Side-chain preferences of an antibody Fv against the chi subunit of DNA polymerase III

The target is the chi subunit of DNA polymerase III from Gammaproteobacteria, part of the enzyme that copies the bacterial chromosome. The site lies toward its C-terminus, where a helical stretch rich in charged residues adjoins beta strands and a loop. All structures and binding outcomes described here are computational predictions, and none has been measured experimentally.

The target sequence is: MEITFYVLAADAPLSARLNTACRLVDKAWQQNRKVLVQAGGRAEAEAVDELLWSFRAESFIPHHLVGDGPTPPPPVRIGWEDSLPGDSRDILINLGAGIPAGFERFQRVIEIVAGTDAEREQARDHWREYRRLGYAVQAHELKG

The starting Fv is: VH: QVQLVQSGAELKKPGASVKLSCKASGYTSTYYFISWVKQATGQGLEWIGEIRLSNDETYYNEKFKGRATLTADKSTSTAYMELRSLRSEDSAVYFCARDGFNYALGIWGTGTTVTVSS VL: DIQMTQSPSSLSASVGDRVTITCKASDHILKSLAWYQQKPGQAPRLLISGAKNLQTGVPSRFSGSGTGKDYTLTISSLQPEDFATYYCQQVYKRPYTFGGGTKVEIK

Backbone model:
Amino acid sequence: MEITFYVLAADAPLSARLNTACRLVDKAWQQNRKVLVQAGGRAEAEAVDELLWSFRAESFIPHHLVGDGPTPPPPVRIGWEDSLPGDSRDILINLGAGIPAGFERFQRVIEIVAGTDAEREQARDHWREYRRLGYAVQAHELKG
Amino acid sequence: QVQLVQSGAELKKPGASVKLSCKASGYTSTYYFISWVKQATGQGLEWIGEIRLSNDETYYNEKFKGRATLTADKSTSTAYMELRSLRSEDSAVYFCARDGFNYALGIWGTGTTVTVSS
Amino acid sequence: DIQMTQSPSSLSASVGDRVTITCKASDHILKSLAWYQQKPGQAPRLLISGAKNLQTGVPSRFSGSGTGKDYTLTISSLQPEDFATYYCQQVYKRPYTFGGGTKVEIK
């Protein structure tokens, strides 16, 4: 299992994570991968859901909020609740304040780092926890 | 364009103390650690410890605990290292360095030379 | 404490040679390894973090690899400007210890 942190420029606001998440979702979908985006709350999940329609005009990524939509589910789902859908096992993008229970069944886990000093310190806590649990972690610092 | 500006060279006698400074300029965030690294002439690098400017969270290499004290002034974005009871083996260049998200030291000061002689 | 054993302590090579420097940790460090270059009279410069991730502005002839306890820095085609001392550092567990260094001399 692969854990990657995308660290945005020091002046990037927390909201910049949403656009980065959408770009990562788009890349994964173009590679026929499935994505669960775990938001920190319902409002953030709804913001990602809406942004996926508009962040790139030519992109029509099938997606819906967890609990909505068709059976079988689309390749991209967005949740905010503590329990992750049991049938999501490919790519997890975690925007939440904690490491969600069940993360270990995914093939790839992605964290996106931006915002205030306190928010970035919390992301470094995730980094330390993944290492404490025995996972190798990688960071990519994006140009600002 | 973060830069670490270190204080000037120090000449001290054995038994004295020295306090070195490391000022971060162009720095908009204080959640990173500032590490201190010793390099005696012609020798390798030795990690002394680190301090987080935002909350003074501090960790020491046990070899230096009790003689080295790390402090910070977040209002001036400045880290300090004090060495007490100086000996000749404390003669070295002392670097400060700021870590990145993954704790690797990406930004280095130019170093402060400390010379301890009788 | 995690000890870092770096080898060789020095080497001489010609421009264009492939150079390999190794670093062995006394315990598993989960790829939490950095490589630094230091030229005389200068501060160290970070080349590689996370065992394999090249820092911005570092030439692509530098590469890193390894897992567990055993890590390698490779310079694929040595250039005159690569004369320096190279250090590894583990950043897995405090204290964040360095290797003893490898001095690279160009013939």
């Amino acid at each position: 299992m692969e854990i990657t942190f995308y660290v945005l420029a020091a002046d990037a606001p927390l909201s910049a994570r949403l656009n980065t998440a959408c770009r990562l979702v788009d890349k994964a979908w173009q590679q026929n991968r499935k994505v669960l985006v775990q938001a920190g709350g319902r409002a953030e999940a709804e913001a990602v859901d809406e942004l996926l329609w508009s962040f790139r005009a030519e992109s029509f990524i099938p997606h819906h909020l967890v609990g909505d939509g068709p059976t079988p589910p689309p390749p991209v789902r967005i949740g905010w609740e503590d329990s992750l859908p049991g049938d999501s096992r490919d790519i997890l993008i975690n925007l939440g304040a904690g490491i969600p229970a069940g993360f270990e069944r995914f093939q790839r886990v992605i964290e996106i780092v931006a915002g205030t000093d306190a928010e970035r310190e919390q992301a470094r806590d995730h980094w330390r926890e993944y290492r404490r649990l025995g996972y190798a972690v990688q960071a990519h610092e994006l140009k600002g | 364009q973060v830069q670490l500006v270190q204080s000037g060279a120090e000449l001290k006698k054995p038994g004295a103390s020295v306090k070195l400074s490391c000022k971060a300029s162009g720095y908009t965030s204080t959640y990173y650690f500032i590490s201190w690294v010793k390099q005696a002439t012609g020798q390798g690098l030795e990690w002394i410890g680190e301090i987080r400017l935002s909350n003074d969270e501090t960790y020491y290499n046990e070899k230096f605990k009790g003689r080295a004290t790390l402090t910070a002034d977040k209002s001036t974005s400045t880290a300090y290292m004090e060495l007490r009871s100086l000996r000749s083996e404390d003669s070295a260049v002392y670097f400060c360095a700021r870590d990145g998200f993954n704790y690797a030291l990406g930004i280095w000061g130019t170093g402060t030379t400390v010379t301890v002689s009788s | 404490d995690i000890q870092m054993t770096q080898s060789p302590s020095s080497l001489s090579a010609s421009v264009g040679d492939r150079v390999t420097i190794t670093c062995k940790a006394s315990d598993h460090i989960l790829k939490s390894l950095a490589w630094y270059q230091q030229k005389p009279g200068q501060a160290p410069r970070l080349l590689i973090s996370g065992a394999k991730n090249l820092q911005t502005g570092v030439p692509s002839r530098f590469s890193g690899s390894g897992t567990g306890k055993d890590y390698t820095l490779t310079i694929s085609s040595l250039q005159p400007e690569d004369f320096a001392t190279y250090y590894c550092q583990q950043v897995y567990k405090r204290p964040y210890t360095f290797g003893g260094g490898t001095k690279v001399e160009i013939k």

Residues are numbered sequentially along each chain. Antibody residues are labeled heavy or light, and unlabeled residues belong to the target. Each mutant is compared with its parent, the best design up to that point.

Heavy T28L + heavy Y103D + light V91Q is computed to be strongly unfavorable, and no reliable complex emerges. In the parent, heavy Y103 in CDR-H3 lies against R124, W127, R128 and R131, the backbone of light V91 hydrogen bonds to R131, and heavy T28 has no consistent contact. Aspartate complements the arginines in charge but cannot replace a broad aromatic face. That loss is a plausible cause, although the three mutations cannot be separated.

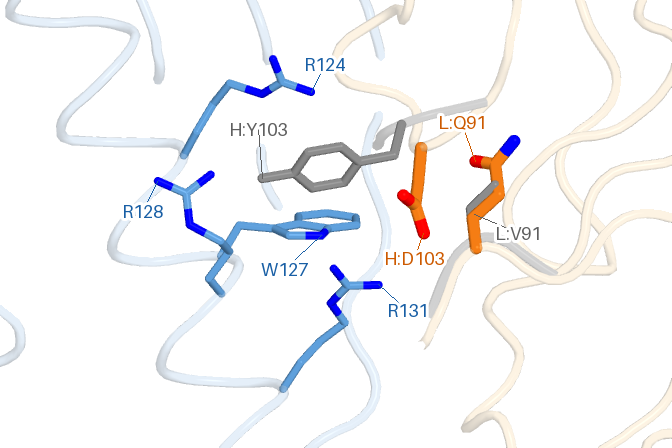
Heavy Y103D and light V91Q are overlaid on the parent pose near R124, W127, R128 and R131, with old side chains in gray, new ones in orange and target residues in blue. Throughout, dashed lines are the polar contacts of just the one model drawn; the text counts only contacts that most of the models share.

Heavy Y31H + light K31V is computed to be roughly neutral. Heavy Y31 in CDR-H1 packs against D117, R120, E121 and R124, whereas the smaller histidine keeps only D117 and R124. Heavy R52 loses its packing on E121 and heavy S54 its hydrogen bond there, but heavy Y32 comes to rest on R124, perhaps in compensation. The light-chain valine, like the lysine it replaces, only grazes the surface around Q138.

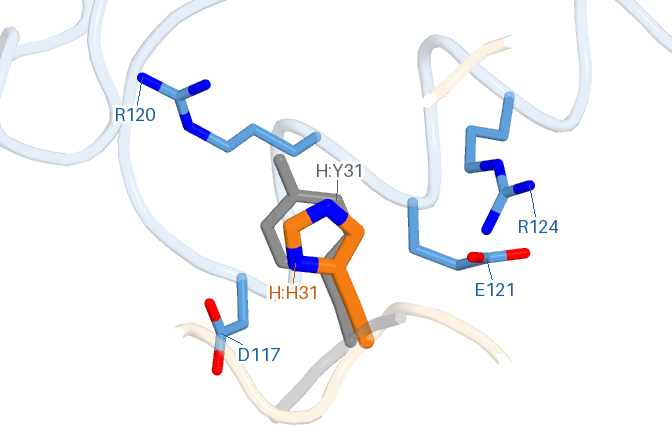
Heavy Y31H is shown with D117, R120, E121 and R124.

Light S32T makes little computed difference. The serine in CDR-L1 hydrogen bonds to R131, while threonine merely brushes it despite retaining a hydroxyl. Heavy S29 and heavy T30 also lose their hydrogen bonds to D117, as heavy Y31 gains one to E121 and heavy Y32 packs on R124. These polar contacts appear to be exchangeable at little cost.

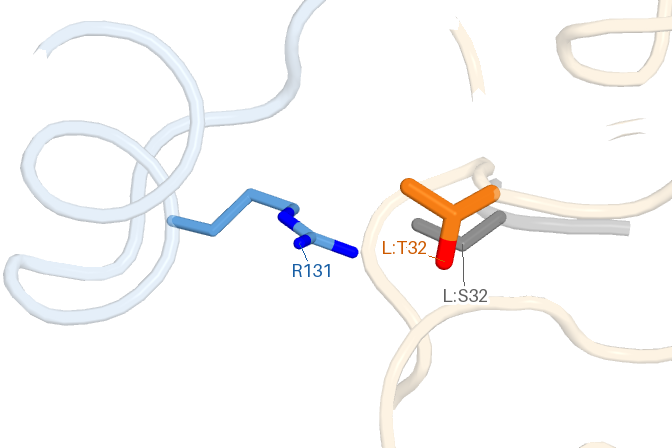
Light S32T is shown with R131.

For heavy D99E, the computed outcome is again essentially unchanged. Both acids form a salt bridge from CDR-H3 to R124, suggesting that the flexible arginine accommodates an extra methylene. Heavy T30 gives up its bonds to D117 and heavy R52 its packing on E121, while heavy Y31 gains a hydrogen bond to E121. The starting design remains the parent.

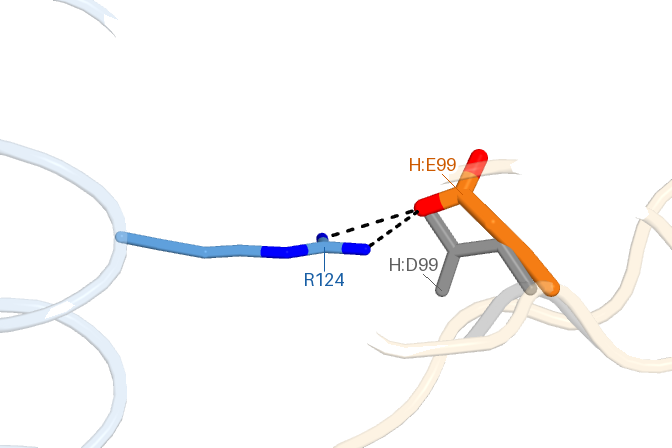
Heavy D99E is shown with R124.

Heavy F101I is computed to be highly unfavorable, leaving the Fv without a dependable pose. The parent phenylalanine reaches from CDR-H3 between strand residues F5, V7 and V113 and helix residues A123, R124 and W127, while its backbone hydrogen bonds to R124 and E141. Isoleucine is also hydrophobic, but shorter and branched close to the backbone. Since this is the only mutation, the pocket seems to require the reach and flat shape of the ring as well as its nonpolar character.

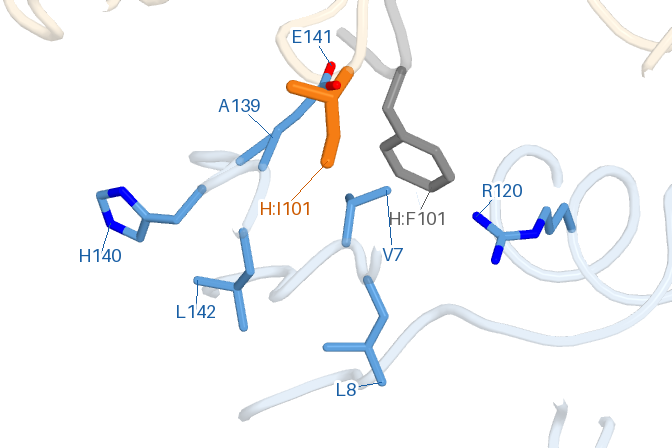
Heavy F101I is overlaid on the parent pose among V7, L8, R120, A139, H140, E141 and L142.

With light V91W, the computed effect is strongly unfavorable, and the complex cannot be placed with confidence. The valine in CDR-L3 engages R131 through its backbone, which tryptophan could in principle also do. The large indole may instead crowd the interface or displace the loop, but the contacts do not establish this.

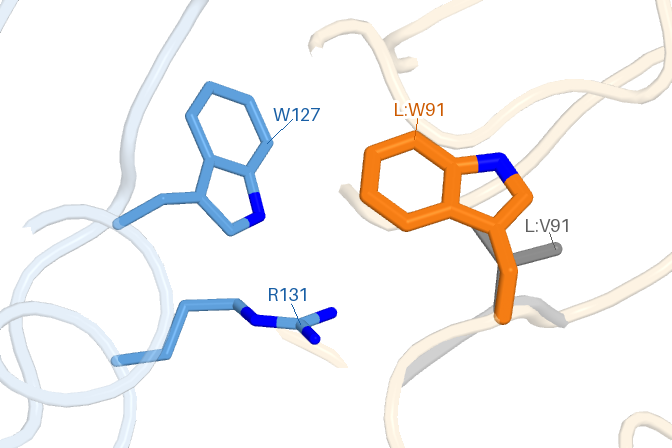
Light V91W is overlaid on the parent pose beside W127 and R131.

The pair heavy R52K + heavy N102V is computed to be very unfavorable and yields no trustworthy pose. In the parent, heavy R52 in CDR-H2 packs and forms a salt bridge with E121, close to the like charge of R124, and heavy N102 rests on W127. Lysine keeps the charge but loses the planar guanidinium, while valine puts a nonpolar branch next to heavy F101. Either could be responsible.

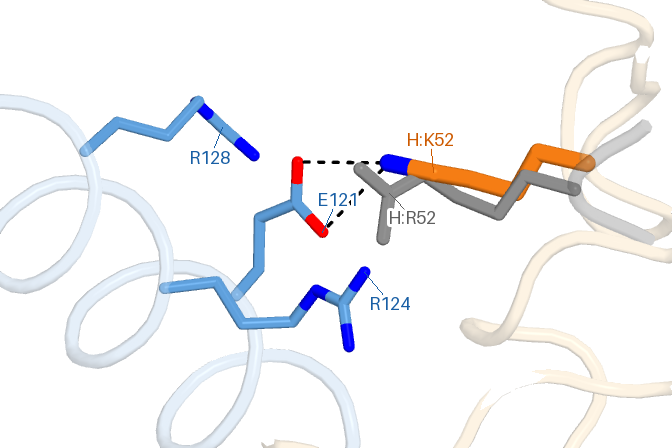
Heavy R52K is shown with E121, R124 and R128.

Heavy Y31D + heavy R52Q is computed to be markedly unfavorable, with no credible binding arrangement. The pair removes both the ring lying along the helix and the positive partner of E121, and places a carboxylate near D117 and E121. Lost packing and charge repulsion are reasonable explanations, though neither is tested alone.

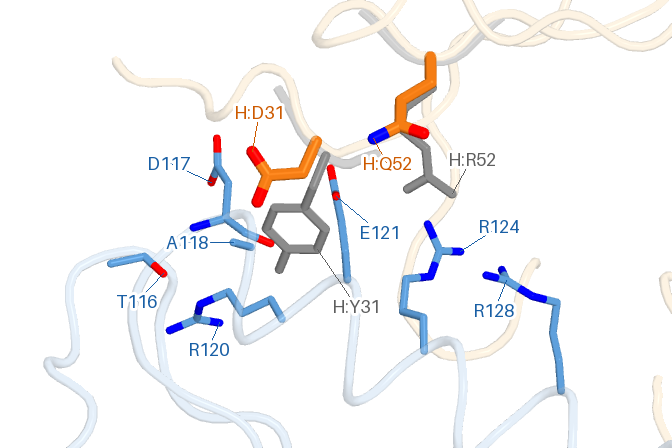
Heavy Y31D and heavy R52Q are overlaid on the parent pose near T116, D117, A118, R120, E121, R124 and R128.

Light K31E is computed to be favorable. Where the CDR-L1 lysine scarcely reaches Q138, glutamate hydrogen bonds to it and packs on A136, and neighboring light L30 gains packing on R131. A carboxylate is a good acceptor for the glutamine amide. The earlier valine could make no such bond and came in a neutral pair, which suggests that the new interaction matters more than removal of the positive charge. This mutant becomes the parent.

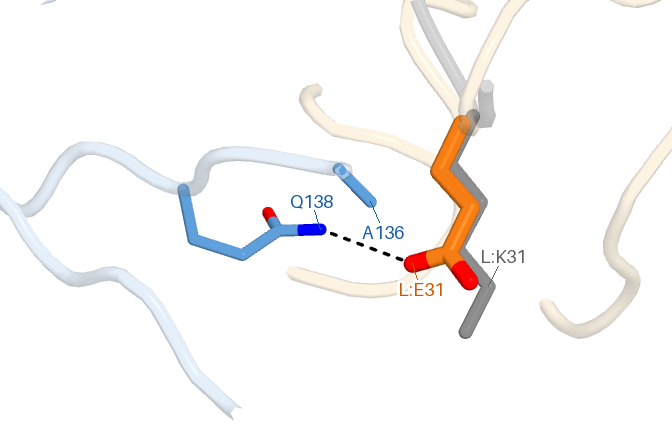
Light K31E is shown with A136 and Q138.

Heavy Y31K + heavy F33A + heavy Y103S is computed to be strongly unfavorable, and no well-defined complex results. In this parent, heavy Y31 adds a hydrogen bond to E121 to its helix packing, heavy F33 just reaches R124, and heavy Y103 packs on R124 and W127 while hydrogen bonding to R128. Removing three rings together probably strips away too much of the surface facing the helix, although their individual shares are unknown.

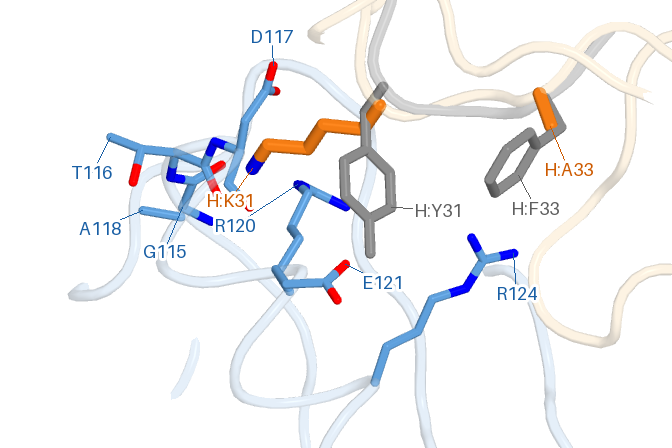
Heavy Y31K and heavy F33A are overlaid on the parent pose near G115, T116, D117, A118, R120, E121 and R124.

For heavy Y31R + heavy F33K, the computed result is heavily unfavorable. The arginine forms a salt bridge with E121 but, of the tyrosine's packing, retains only D117, and the lysine has no lasting target contact. Heavy R52 loses its own salt bridge to E121, heavy F101 its backbone bond to R124, and heavy Y103 its bond to R128. The new ion pair thus only replaces an old one, and two added positive charges may sit poorly near R120 and R124.

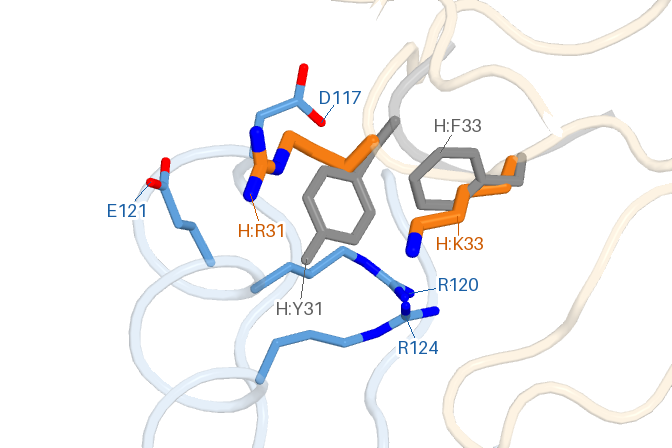
Heavy Y31R and heavy F33K are shown with D117, R120, E121 and R124.

Heavy Y31F + heavy F101L is computed to be unfavorable by a wide margin. Phenylalanine preserves the tyrosine's packing but lacks the hydroxyl for bonding to E121. Leucine occupies the pocket yet misses V113, and the backbone bonds to R124 and E141 disappear. The Fv shifts, breaking the heavy R52 salt bridge, the light L30 contact with G134 and the light E31 bond to Q138, though the light E31 backbone finds R131. Given the isoleucine result, loss of the pocket ring is the likelier cause, but the missing hydroxyl may contribute.

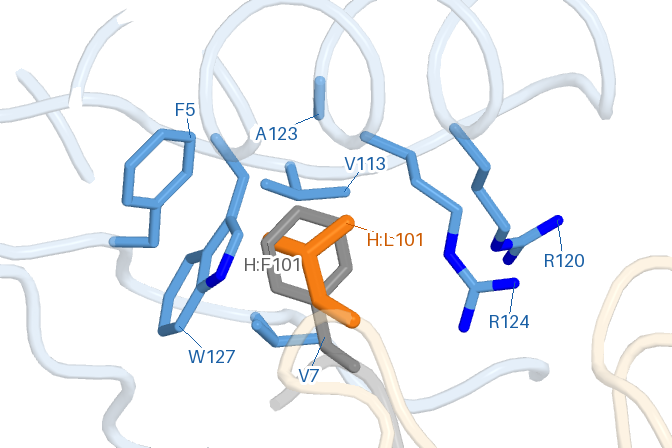
Heavy F101L is shown with F5, V7, V113, R120, A123, R124 and W127.

Heavy G100L + heavy N102S is computed to be favorable. These positions flank heavy F101. Leucine retains the glycine's backbone hydrogen bond to R124, and serine stays on W127 while giving up the contact that asparagine makes with A139 in this parent. The contacts do not explain the gain, though replacing glycine might stiffen the loop. Both mutations join light K31E in the new parent.

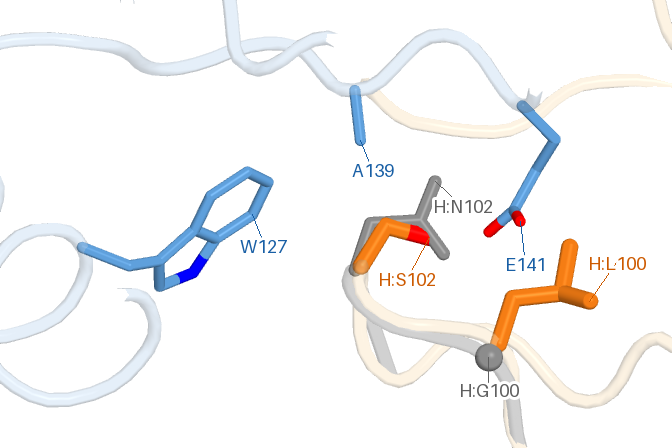
Heavy G100L and heavy N102S are shown with W127, A139 and E141.

The combination light S32G + light N53T + light Y92A is computed to be favorable. In CDR-L2, threonine hydrogen bonds to Q138, where the parent asparagine only skims Q138, A139 and H140. Glycine, like this parent's serine, hardly meets R131, and alanine surrenders the packing and backbone bond that light Y92 makes there. The backbones of light I29 and light L30 now bond to R131, and light L30 gains packing on Y135. Smaller side chains may let CDR-L1 settle closer, but no single mutation can be credited. All three are retained.

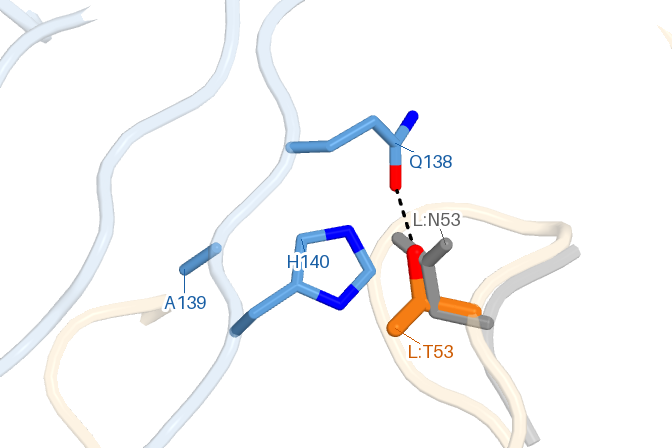
Light N53T is shown with Q138, A139 and H140.

The best design overall is therefore heavy G100L + heavy N102S + light K31E + light S32G + light N53T + light Y92A. It is computed to be far more favorable than the starting Fv, with a confidently predicted interface in which heavy L100 also packs on E141.

Its sequence is: VH: QVQLVQSGAELKKPGASVKLSCKASGYTSTYYFISWVKQATGQGLEWIGEIRLSNDETYYNEKFKGRATLTADKSTSTAYMELRSLRSEDSAVYFCARDLFSYALGIWGTGTTVTVSS VL: DIQMTQSPSSLSASVGDRVTITCKASDHILEGLAWYQQKPGQAPRLLISGAKTLQTGVPSRFSGSGTGKDYTLTISSLQPEDFATYYCQQVAKRPYTFGGGTKVEIK

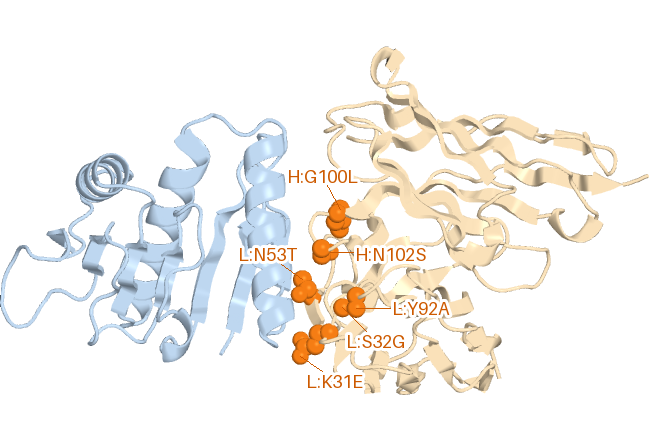
The whole final complex is shown with the target in pale blue, the Fv in pale orange and side chains that differ from the start as orange spheres.

The predictions favor an interface built around phenylalanine at heavy 101, filling the pocket of F5, V7, V113, A123, R124 and W127. Along the helix, they support an acid of either length at heavy 99 for R124 and rings at heavy 31 and heavy 103, although the evidence for those rings comes from combined mutations. Leucine at heavy 100 and serine at heavy 102 are favored as a pair. On the light chain, the preference is for hydrogen-bond partners for Q138, namely glutamate at light 31 and, as part of a group, threonine at light 53 with small residues at light 32 and light 92, leaving the CDR-L1 backbone to hold R131. The predictions argue against aliphatic replacements at heavy 101 and tryptophan at light 91 and, less directly, against replacing heavy R52 or trading the helix-facing rings for charged or small side chains.